User: A phenylalanine, one of an adjacent pair, sits on a helix of the target, a TonB-dependent receptor from Thermococcus sp. The binder is a 91-residue minibinder.

Target sequence: MGHSIHYKTNIVRWSGFRELVKRVAYGIGYEVEVEKNYLVLNPGHPLVEPLIIEKKGMGFAKTNLIEPHHSIYLLVLHSVAFFGSVELWED

Starting binder: MLEKKEKEKKKKDKKKLTEKIEGKDDKEGKKGKMFERVLEKFLRLAKHLPPEAKKILLKLKKEIIKVAMELLEEEDKEEKDLKKELKKKKG

Backbone model:
Amino acid sequence: MGHSIHYKTNIVRWSGFRELVKRVAYGIGYEVEVEKNYLVLNPGHPLVEPLIIEKKGMGFAKTNLIEPHHSIYLLVLHSVAFFGSVELWED
Amino acid sequence: MLEKKEKEKKKKDKKKLTEKIEGKDDKEGKKGKMFERVLEKFLRLAKHLPPEAKKILLKLKKEIIKVAMELLEEEDKEEKDLKKELKKKKG
């Protein structure tokens, strides 16, 4: 039934990553909230949990494999590698 | 207690699906290869998507790479400008 993306991030260049996510959100119509130590990316779909990315920490987001949101989440999380380190897994 | 056992079994399964991606290169200029590896992994994941979703994700991927490179170059410039400013204050 549910499908989730799990991640562990350590985003050294946090300011750059936050700017990237804001530009992505604007381009695809997602809502974004940016805080000191985390950000929230929200597609506004009732079956897709918001993506909450900490500067340094672990998280998960249930996507239920609903496209294009699931693949966009993976792409955003993979892009963390440009600004720090990320581990990803799905279940 | 059952939760811990489940996590340990999923850790073993996740090792087959988990990919650790680090963007930190030890000043050896490997960022281009990092971008290519992220791209190859995403394309492999995306080949099973409907054509319209794949088109959107490929366009987004190109934009993400472009923005990431711009932000990293801006950061390098700011670092150089800061070094010049500090030298002027000492001189």

What evidence is there about how they meet?

Model: Every structure and outcome here comes from prediction, with nothing measured. Each variant is compared with the reference, the best design so far. Edited residues belong to the binder, and the residues they touch belong to the target.

User: The start has no reliable pose, so its contacts are unknown. Are Thr18Tyr in a loop, Phe42Val in helix 2 and Ile64Gln in helix 3 together predicted to strengthen or weaken binding?

Model: Predicted to weaken it. This variant's placement is also uncertain, so contacts offer no explanation.

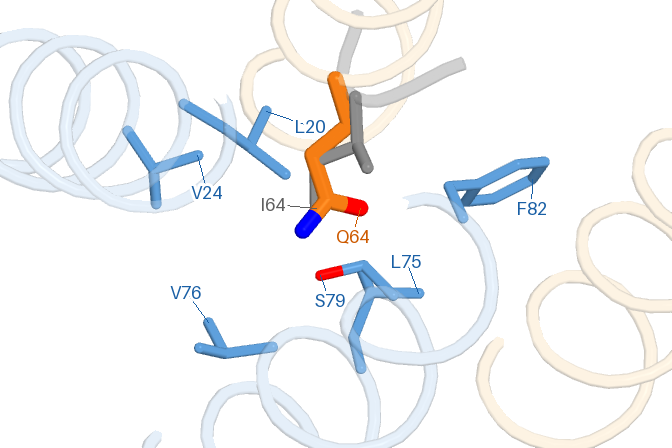
Ile64Gln near target Leu20, Val24 and Leu75, with old side chains gray, new ones orange and target residues blue. Dashes in these pictures mark polar contacts in a single prediction; the discussion ignores those that don't recur across predictions.

User: With Lys24Tyr in a loop and Glu75Tyr in helix 3, again without known contacts, does the variant bind more tightly than the reference?

Model: No, less tightly in the prediction, though there is still no trustworthy pose to interpret.

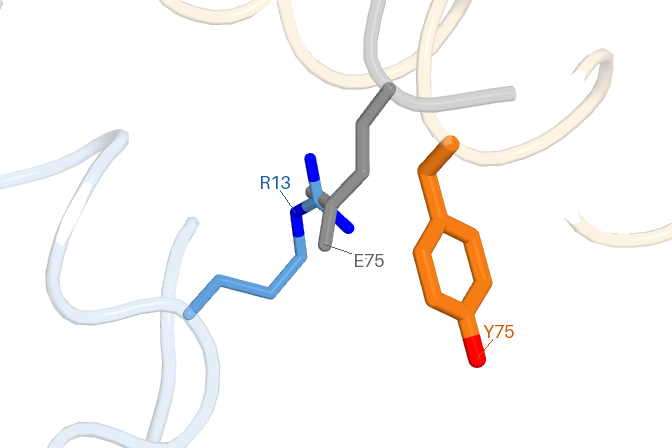
Glu75Tyr near target Arg13.

User: Is binding gained or reduced with Phe42Ile in helix 2 and Ala53His in helix 3, neither with an established partner?

Model: Predicted binding is greatly gained, and this becomes the reference. A credible pose appears, with Ile42 against Leu74 and Leu75, and His53 against Glu67 and Pro68. Isoleucine plausibly fits the leucines while histidine offers proline a flat face, but the credit cannot be divided.

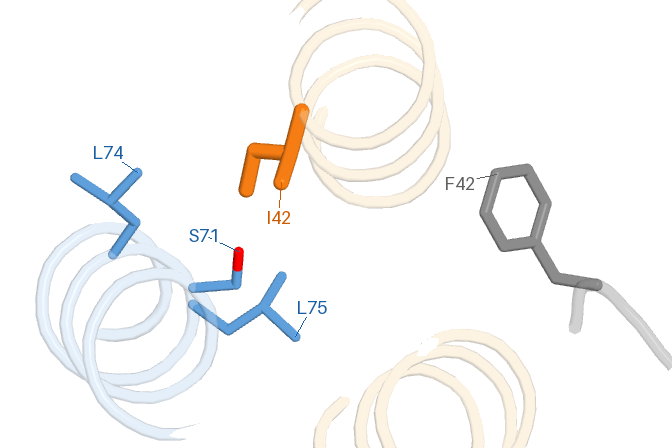
Phe42Ile beside target Ser71, Leu74 and Leu75.

User: Lys31 touches Phe82 and hydrogen-bonds to Ala81's backbone, Leu57 contacts Ser71, Ile72 and Leu75, and Glu70 forms a salt bridge with Arg23. With Lys31Met, Leu57Ile and Glu70Asp, would the complex be more or less stable?

Model: Much less stable, as modelled. Met31 keeps only Phe82, Ile57 keeps only Ser71, and Asp70 loses Arg23, which pairs with binder Glu63 instead. Isoleucine branches nearer the backbone than leucine and may fit this hydrophobic patch poorly.

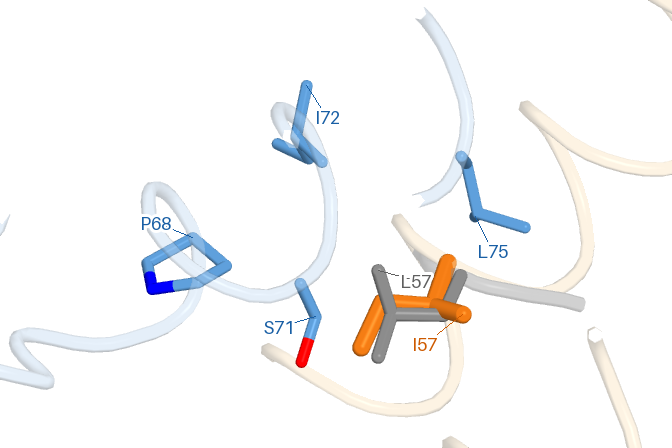
Leu57Ile beside target Ser71, Ile72 and Leu75.

User: Met1 has no steady partner, Val38 rests on His78, and Leu71 touches Gly16, Glu19, Leu20 and Phe83. Should Met1Glu, Val38Thr and Leu71Tyr strengthen or weaken binding?

Model: They are predicted to weaken it sharply. Thr38 adds a hydrogen bond to His78 and Tyr71 one to Ser15, but the pose shifts, and binder positions 71 and 72 both lose Phe83. The new polar contacts apparently cannot replace that packing.

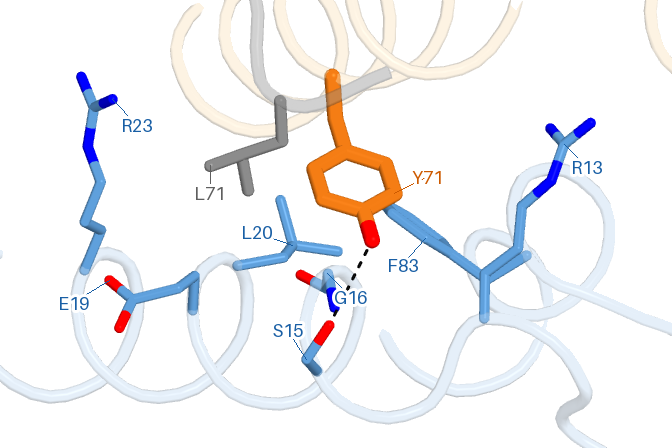
Leu71Tyr among target Arg13, Ser15, Gly16, Leu20 and Phe83.

User: Loop residue Leu49 touches Glu67, while Leu57 and Glu70 hold the contacts already described. Do Leu49Trp, Leu57Ala and Glu70Asp give tighter binding?

Model: No, far looser predicted binding, with no dependable pose. Alanine may leave a gap, or tryptophan may crowd the edge.

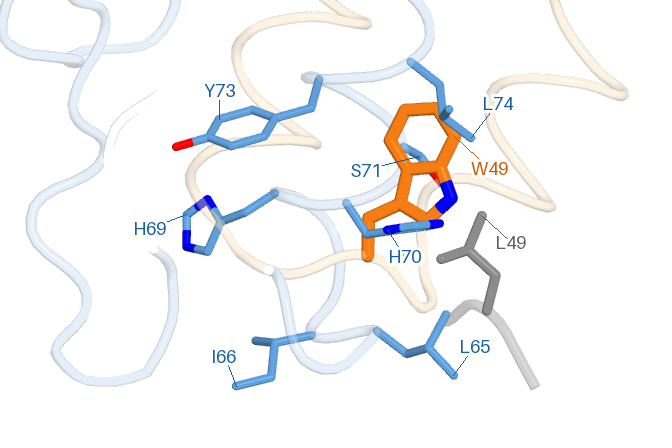
Leu49Trp, overlaid on the reference pose, near target Ile66, His70 and Leu74.

User: Val38 meets His78, and Val67 meets Leu20 and Arg23. Is binding gained or reduced with Val38Thr and Val67Ala?

Model: Reduced, in the prediction. Thr38 stays on His78, while Ala67 only grazes its partners. Both edits remove nonpolar surface, but either could be responsible.

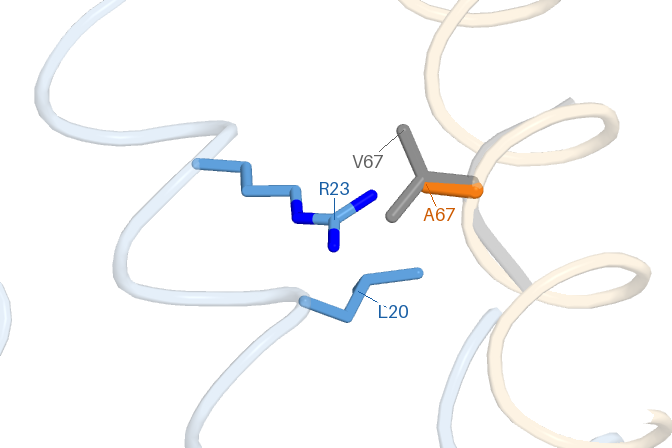
Val67Ala beside target Leu20 and Arg23.

User: His53 lies against Glu67 and Pro68. Would His53Lys, with Val38Thr at the His78 contact, make the complex more or less stable?

Model: Far less stable, as computed. Both positions keep their partners, and Lys53 adds a hydrogen bond to Glu67's backbone. However, binder Leu57 loses Leu75 and binder Ile64 loses Leu20, suggesting that the helix seats less well.

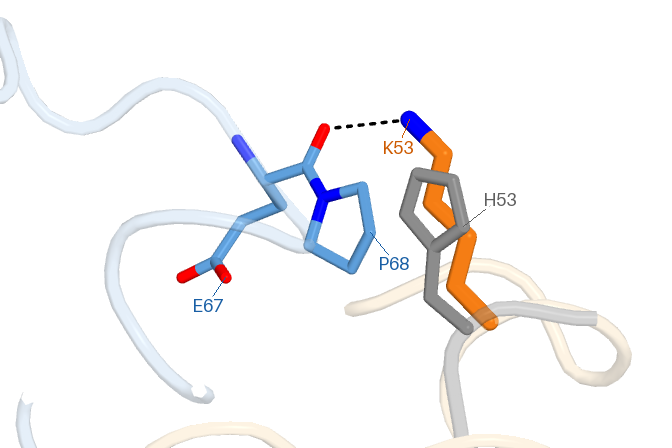
His53Lys beside target Glu67 and Pro68.

User: Ala68 and Leu72 both touch Phe82 and Phe83, and Leu72 also reaches Arg13. Do Ala68Phe and Leu72Glu, with His53Glu at the Glu67 and Pro68 contact, strengthen or weaken binding?

Model: They are predicted to weaken it greatly, leaving no reliable pose. Crowding at 68, a charge against aromatic rings at 72 and repulsion from Glu67 are all plausible causes.

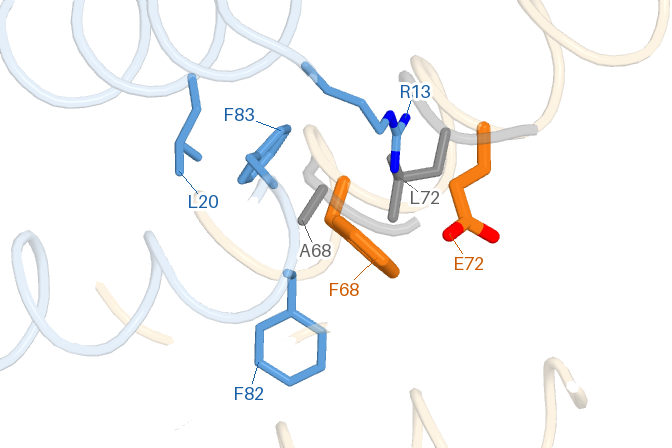
Ala68Phe and Leu72Glu near target Arg13, Phe82 and Phe83.

User: Ile56 just brushes target Ile72, and Glu70 pairs with Arg23. Does a variant with Ile56Leu and Glu70Asp bind more tightly?

Model: No, about as tightly in the prediction, so the reference stays. Leu56 meets Pro68 and binder Ile64 gains Val24, while the shorter Asp70 loses Arg23. Either the salt bridge matters little or the added packing offsets its loss.

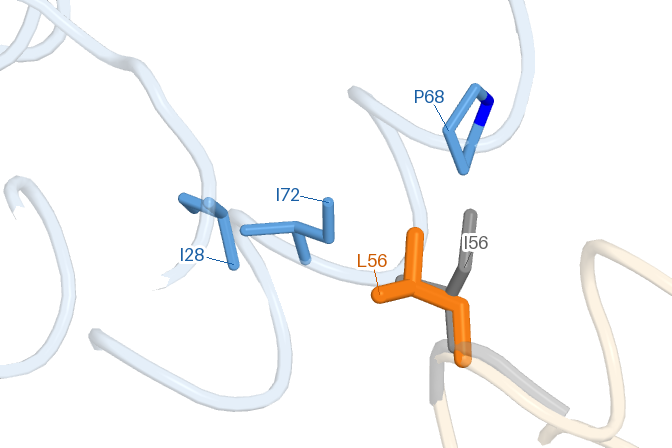
Ile56Leu near target Ile28, Pro68 and Ile72.

User: Phe35 spans Leu75, His78, Ser79 and Phe82, and Leu72 touches Arg13, Phe82 and Phe83. Is binding gained or reduced with Phe35Tyr and Leu72Ile?

Model: Heavily reduced, as modelled. The pose shifts, Tyr35 keeps only Phe82, and the new isoleucine loses Phe83. Neighboring helix 2 contacts go too. This snug patch may have no room for an added hydroxyl or altered branching.

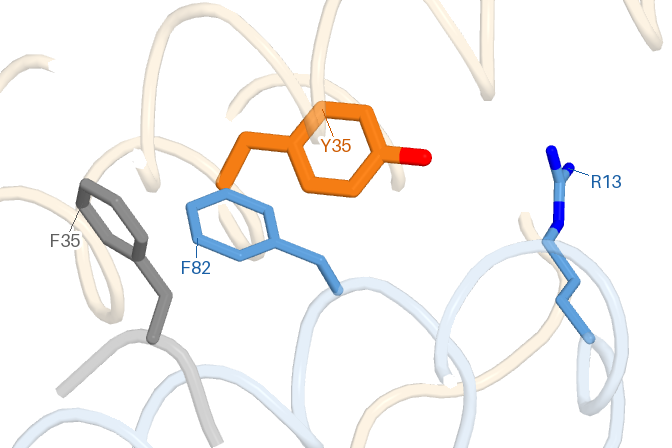
Phe35Tyr near target Arg13 and Phe82.

User: Leu49 touches Glu67, and Asp76 forms a salt bridge with Arg13. Would Leu49Phe and Asp76Ser leave the complex more or less stable?

Model: Much less stable, by prediction. Phe49 keeps Glu67, but neutral Ser76 loses Arg13, and binder Phe35, Ile42 and Leu57 each lose contact with Leu74 or Leu75. The lost charge pair or the bulkier loop residue could unsettle the fit.

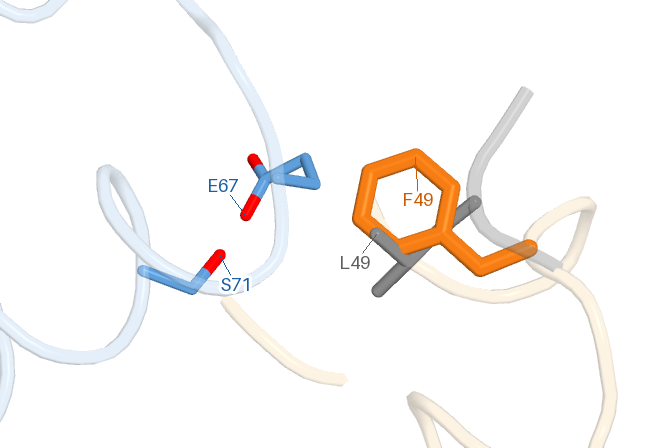
Leu49Phe beside target Glu67 and Ser71.

User: Lys31 contacts Ala81's backbone and Phe82, which Ile65 only skims. Are Lys31Arg and Ile65Val expected to strengthen or weaken binding?

Model: Expected to weaken it. Val65 still skims Phe82. Arg31 hydrogen-bonds to Phe82's backbone but comes close to target Arg13, so repulsion may outweigh a new backbone bond between binder Gly23 and target Gly84.

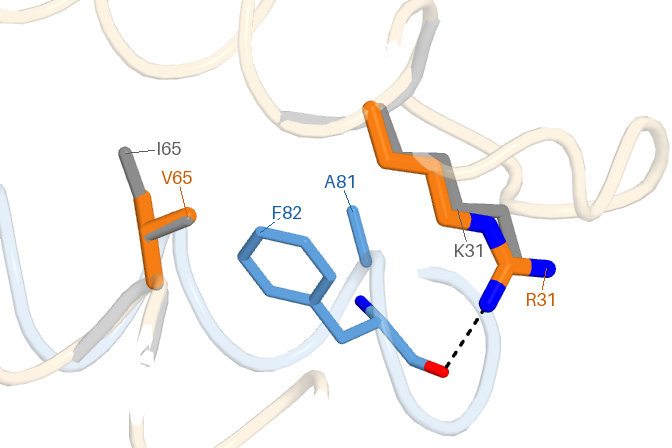
Lys31Arg and Ile65Val near target Ala81 and Phe82.

User: Glu28 in helix 2 has no steady partner, Ile56 brushes target Ile72, and Val67 contacts Leu20 and Arg23. Do Glu28Met, Ile56Leu and Val67Ala give tighter binding?

Model: Yes, tighter in the prediction, making this the reference. Met28 reaches Phe82, Leu56 meets Pro68, and Ala67 only grazes its partners. Binder Ile64 trades Leu20 for Val24, Leu71 trades Gly16 and Phe83 for Arg23, and Leu72's backbone hydrogen-bonds to Arg13. Methionine suits an aromatic face and is the only untried edit here, but its effect is not isolated.

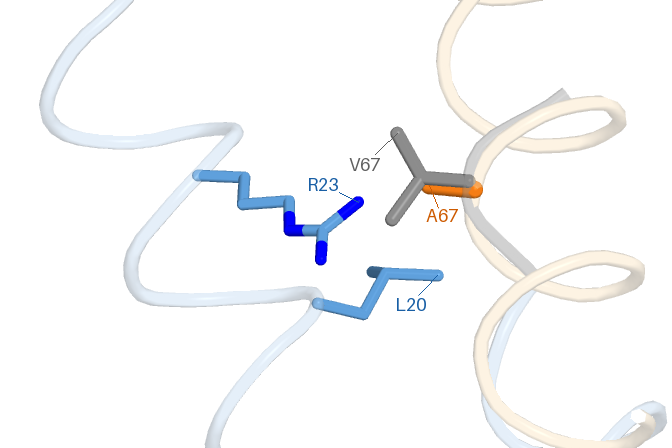
Val67Ala beside target Leu20 and Arg23.

User: Leu71 now touches Glu19, Leu20 and Arg23, and Met1 remains free. Is binding gained or reduced with Met1Glu and Leu71Tyr?

Model: Greatly reduced, as computed. Glu1 finds no partner, Tyr71 moves to Arg13, Gly16 and Phe83, and binder Leu72 loses its hydrogen bond. Both Tyr71 variants abandon Leu20 at this position, suggesting the ring fits poorly in leucine's place.

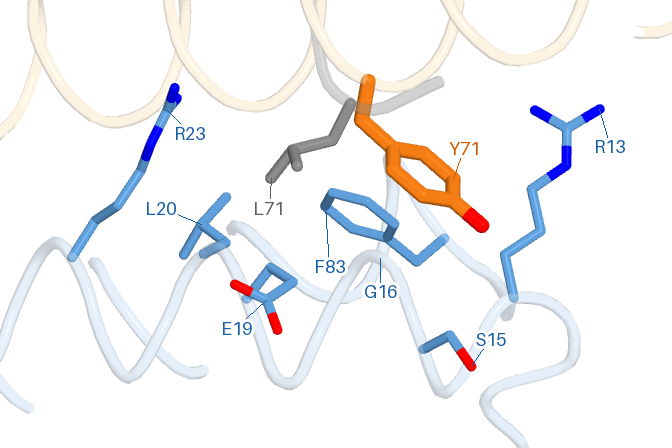
Leu71Tyr among target Arg13, Gly16, Leu20 and Phe83.

User: Val38 rests on His78, and Leu57 on Ser71, Ile72 and Leu75. With Val38Thr and Leu57Ile, would the complex be more or less stable?

Model: Far less stable, in the prediction. Thr38 moves to Ala81 and Phe82, and Ile57 keeps only Leu75. Again, isoleucine seems unable to span what leucine covers, though threonine may share the blame.

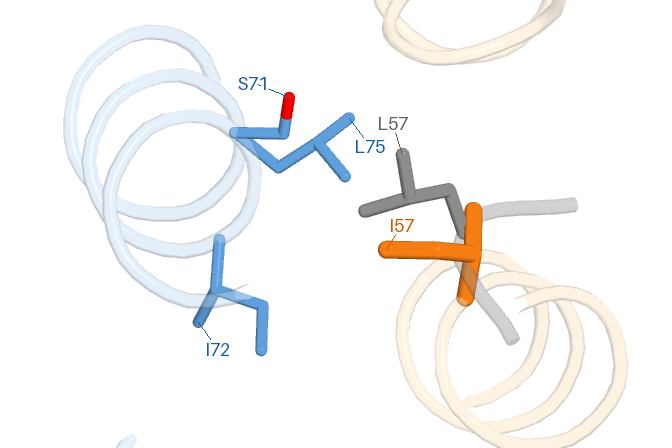
Leu57Ile beside target Ser71, Ile72 and Leu75.

User: Leu60 contacts Val24, Ile72 and Leu75, Leu72 holds Arg13, Phe82 and Phe83, and Glu85 has no steady partner. Should Leu60Ala, Leu72Met and Glu85Gly strengthen or weaken binding?

Model: They are predicted to weaken it markedly. Ala60 and Met72 make only glancing contacts, and binder Asp76 loses Arg13. New contacts around target Ile28 apparently cannot replace the leucines' packing. Gly85 stays unpaired but might loosen the helix.

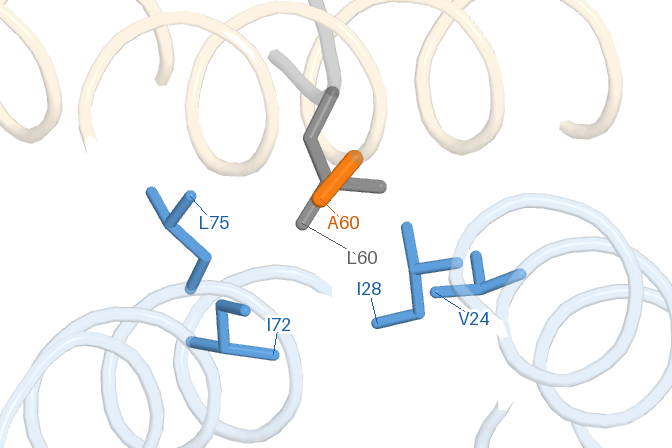
Leu60Ala near target Val24, Ile28, Ile72 and Leu75.

User: Leu57 covers Ser71, Ile72 and Leu75, while Glu75 pairs with Arg13 and hydrogen-bonds to Gly16's backbone. Do Leu57Phe and Glu75Tyr give tighter binding?

Model: No, much looser predicted binding, without a credible pose. Phenylalanine may be too bulky, and tyrosine cannot supply the salt bridge.

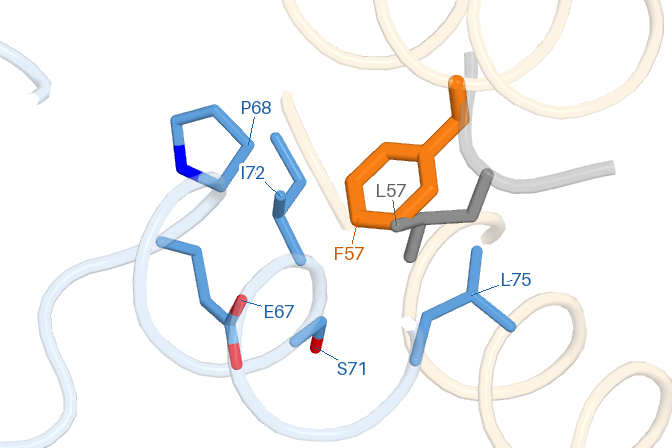
Leu57Phe near target Pro68, Ser71, Ile72 and Leu75.

User: Which design comes out best?

Model: The one carrying Glu28Met, Phe42Ile, Ala53His, Ile56Leu and Val67Ala. Its interface is confidently modelled, and its predicted binding is far better than the start's.

Final binder: MLEKKEKEKKKKDKKKLTEKIEGKDDKMGKKGKMFERVLEKILRLAKHLPPEHKKLLLKLKKEIIKAAMELLEEEDKEEKDLKKELKKKKG

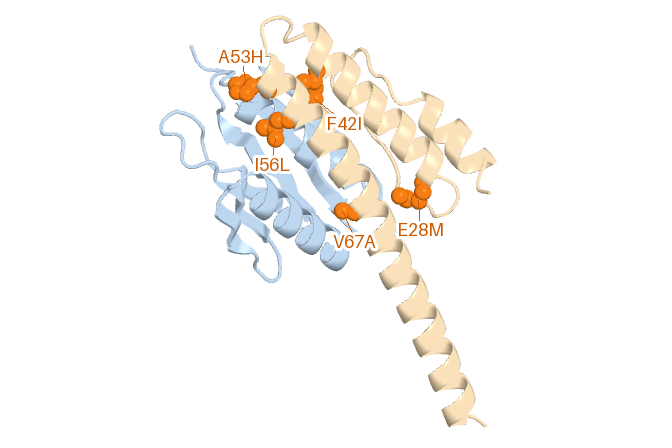
The final complex, target pale blue and binder pale orange, with side chains changed from the start as orange spheres.

User: What does this target want from a binder?

Model: The predictions favor close-fitting nonpolar side chains on two helices. Binder Phe35, Leu39, Ile42, Leu57 and Leu60 surround target Leu75, and Val38 rests on His78. Binder Met28, Phe35, a small Ala68 and Leu72 cover the phenylalanine pair, with Lys31 alongside, while Leu71 lies on Leu20. At one edge, binder His53 and Leu56 meet Pro68. At the other, acidic Glu75 and Asp76 pair with Arg13, whereas Glu70's bridge to Arg23 seems more negotiable.

The predictions disfavor reshaping binder leucines 57, 60, 71 and 72, enlarging Leu49, adding hydroxyls at 35 or 38, replacing His53 with a charged residue, and placing arginine near Arg13. Because the edits come in groups, these preferences are inferences, and new hydrogen bonds repeatedly fail to rescue variants that lose packing.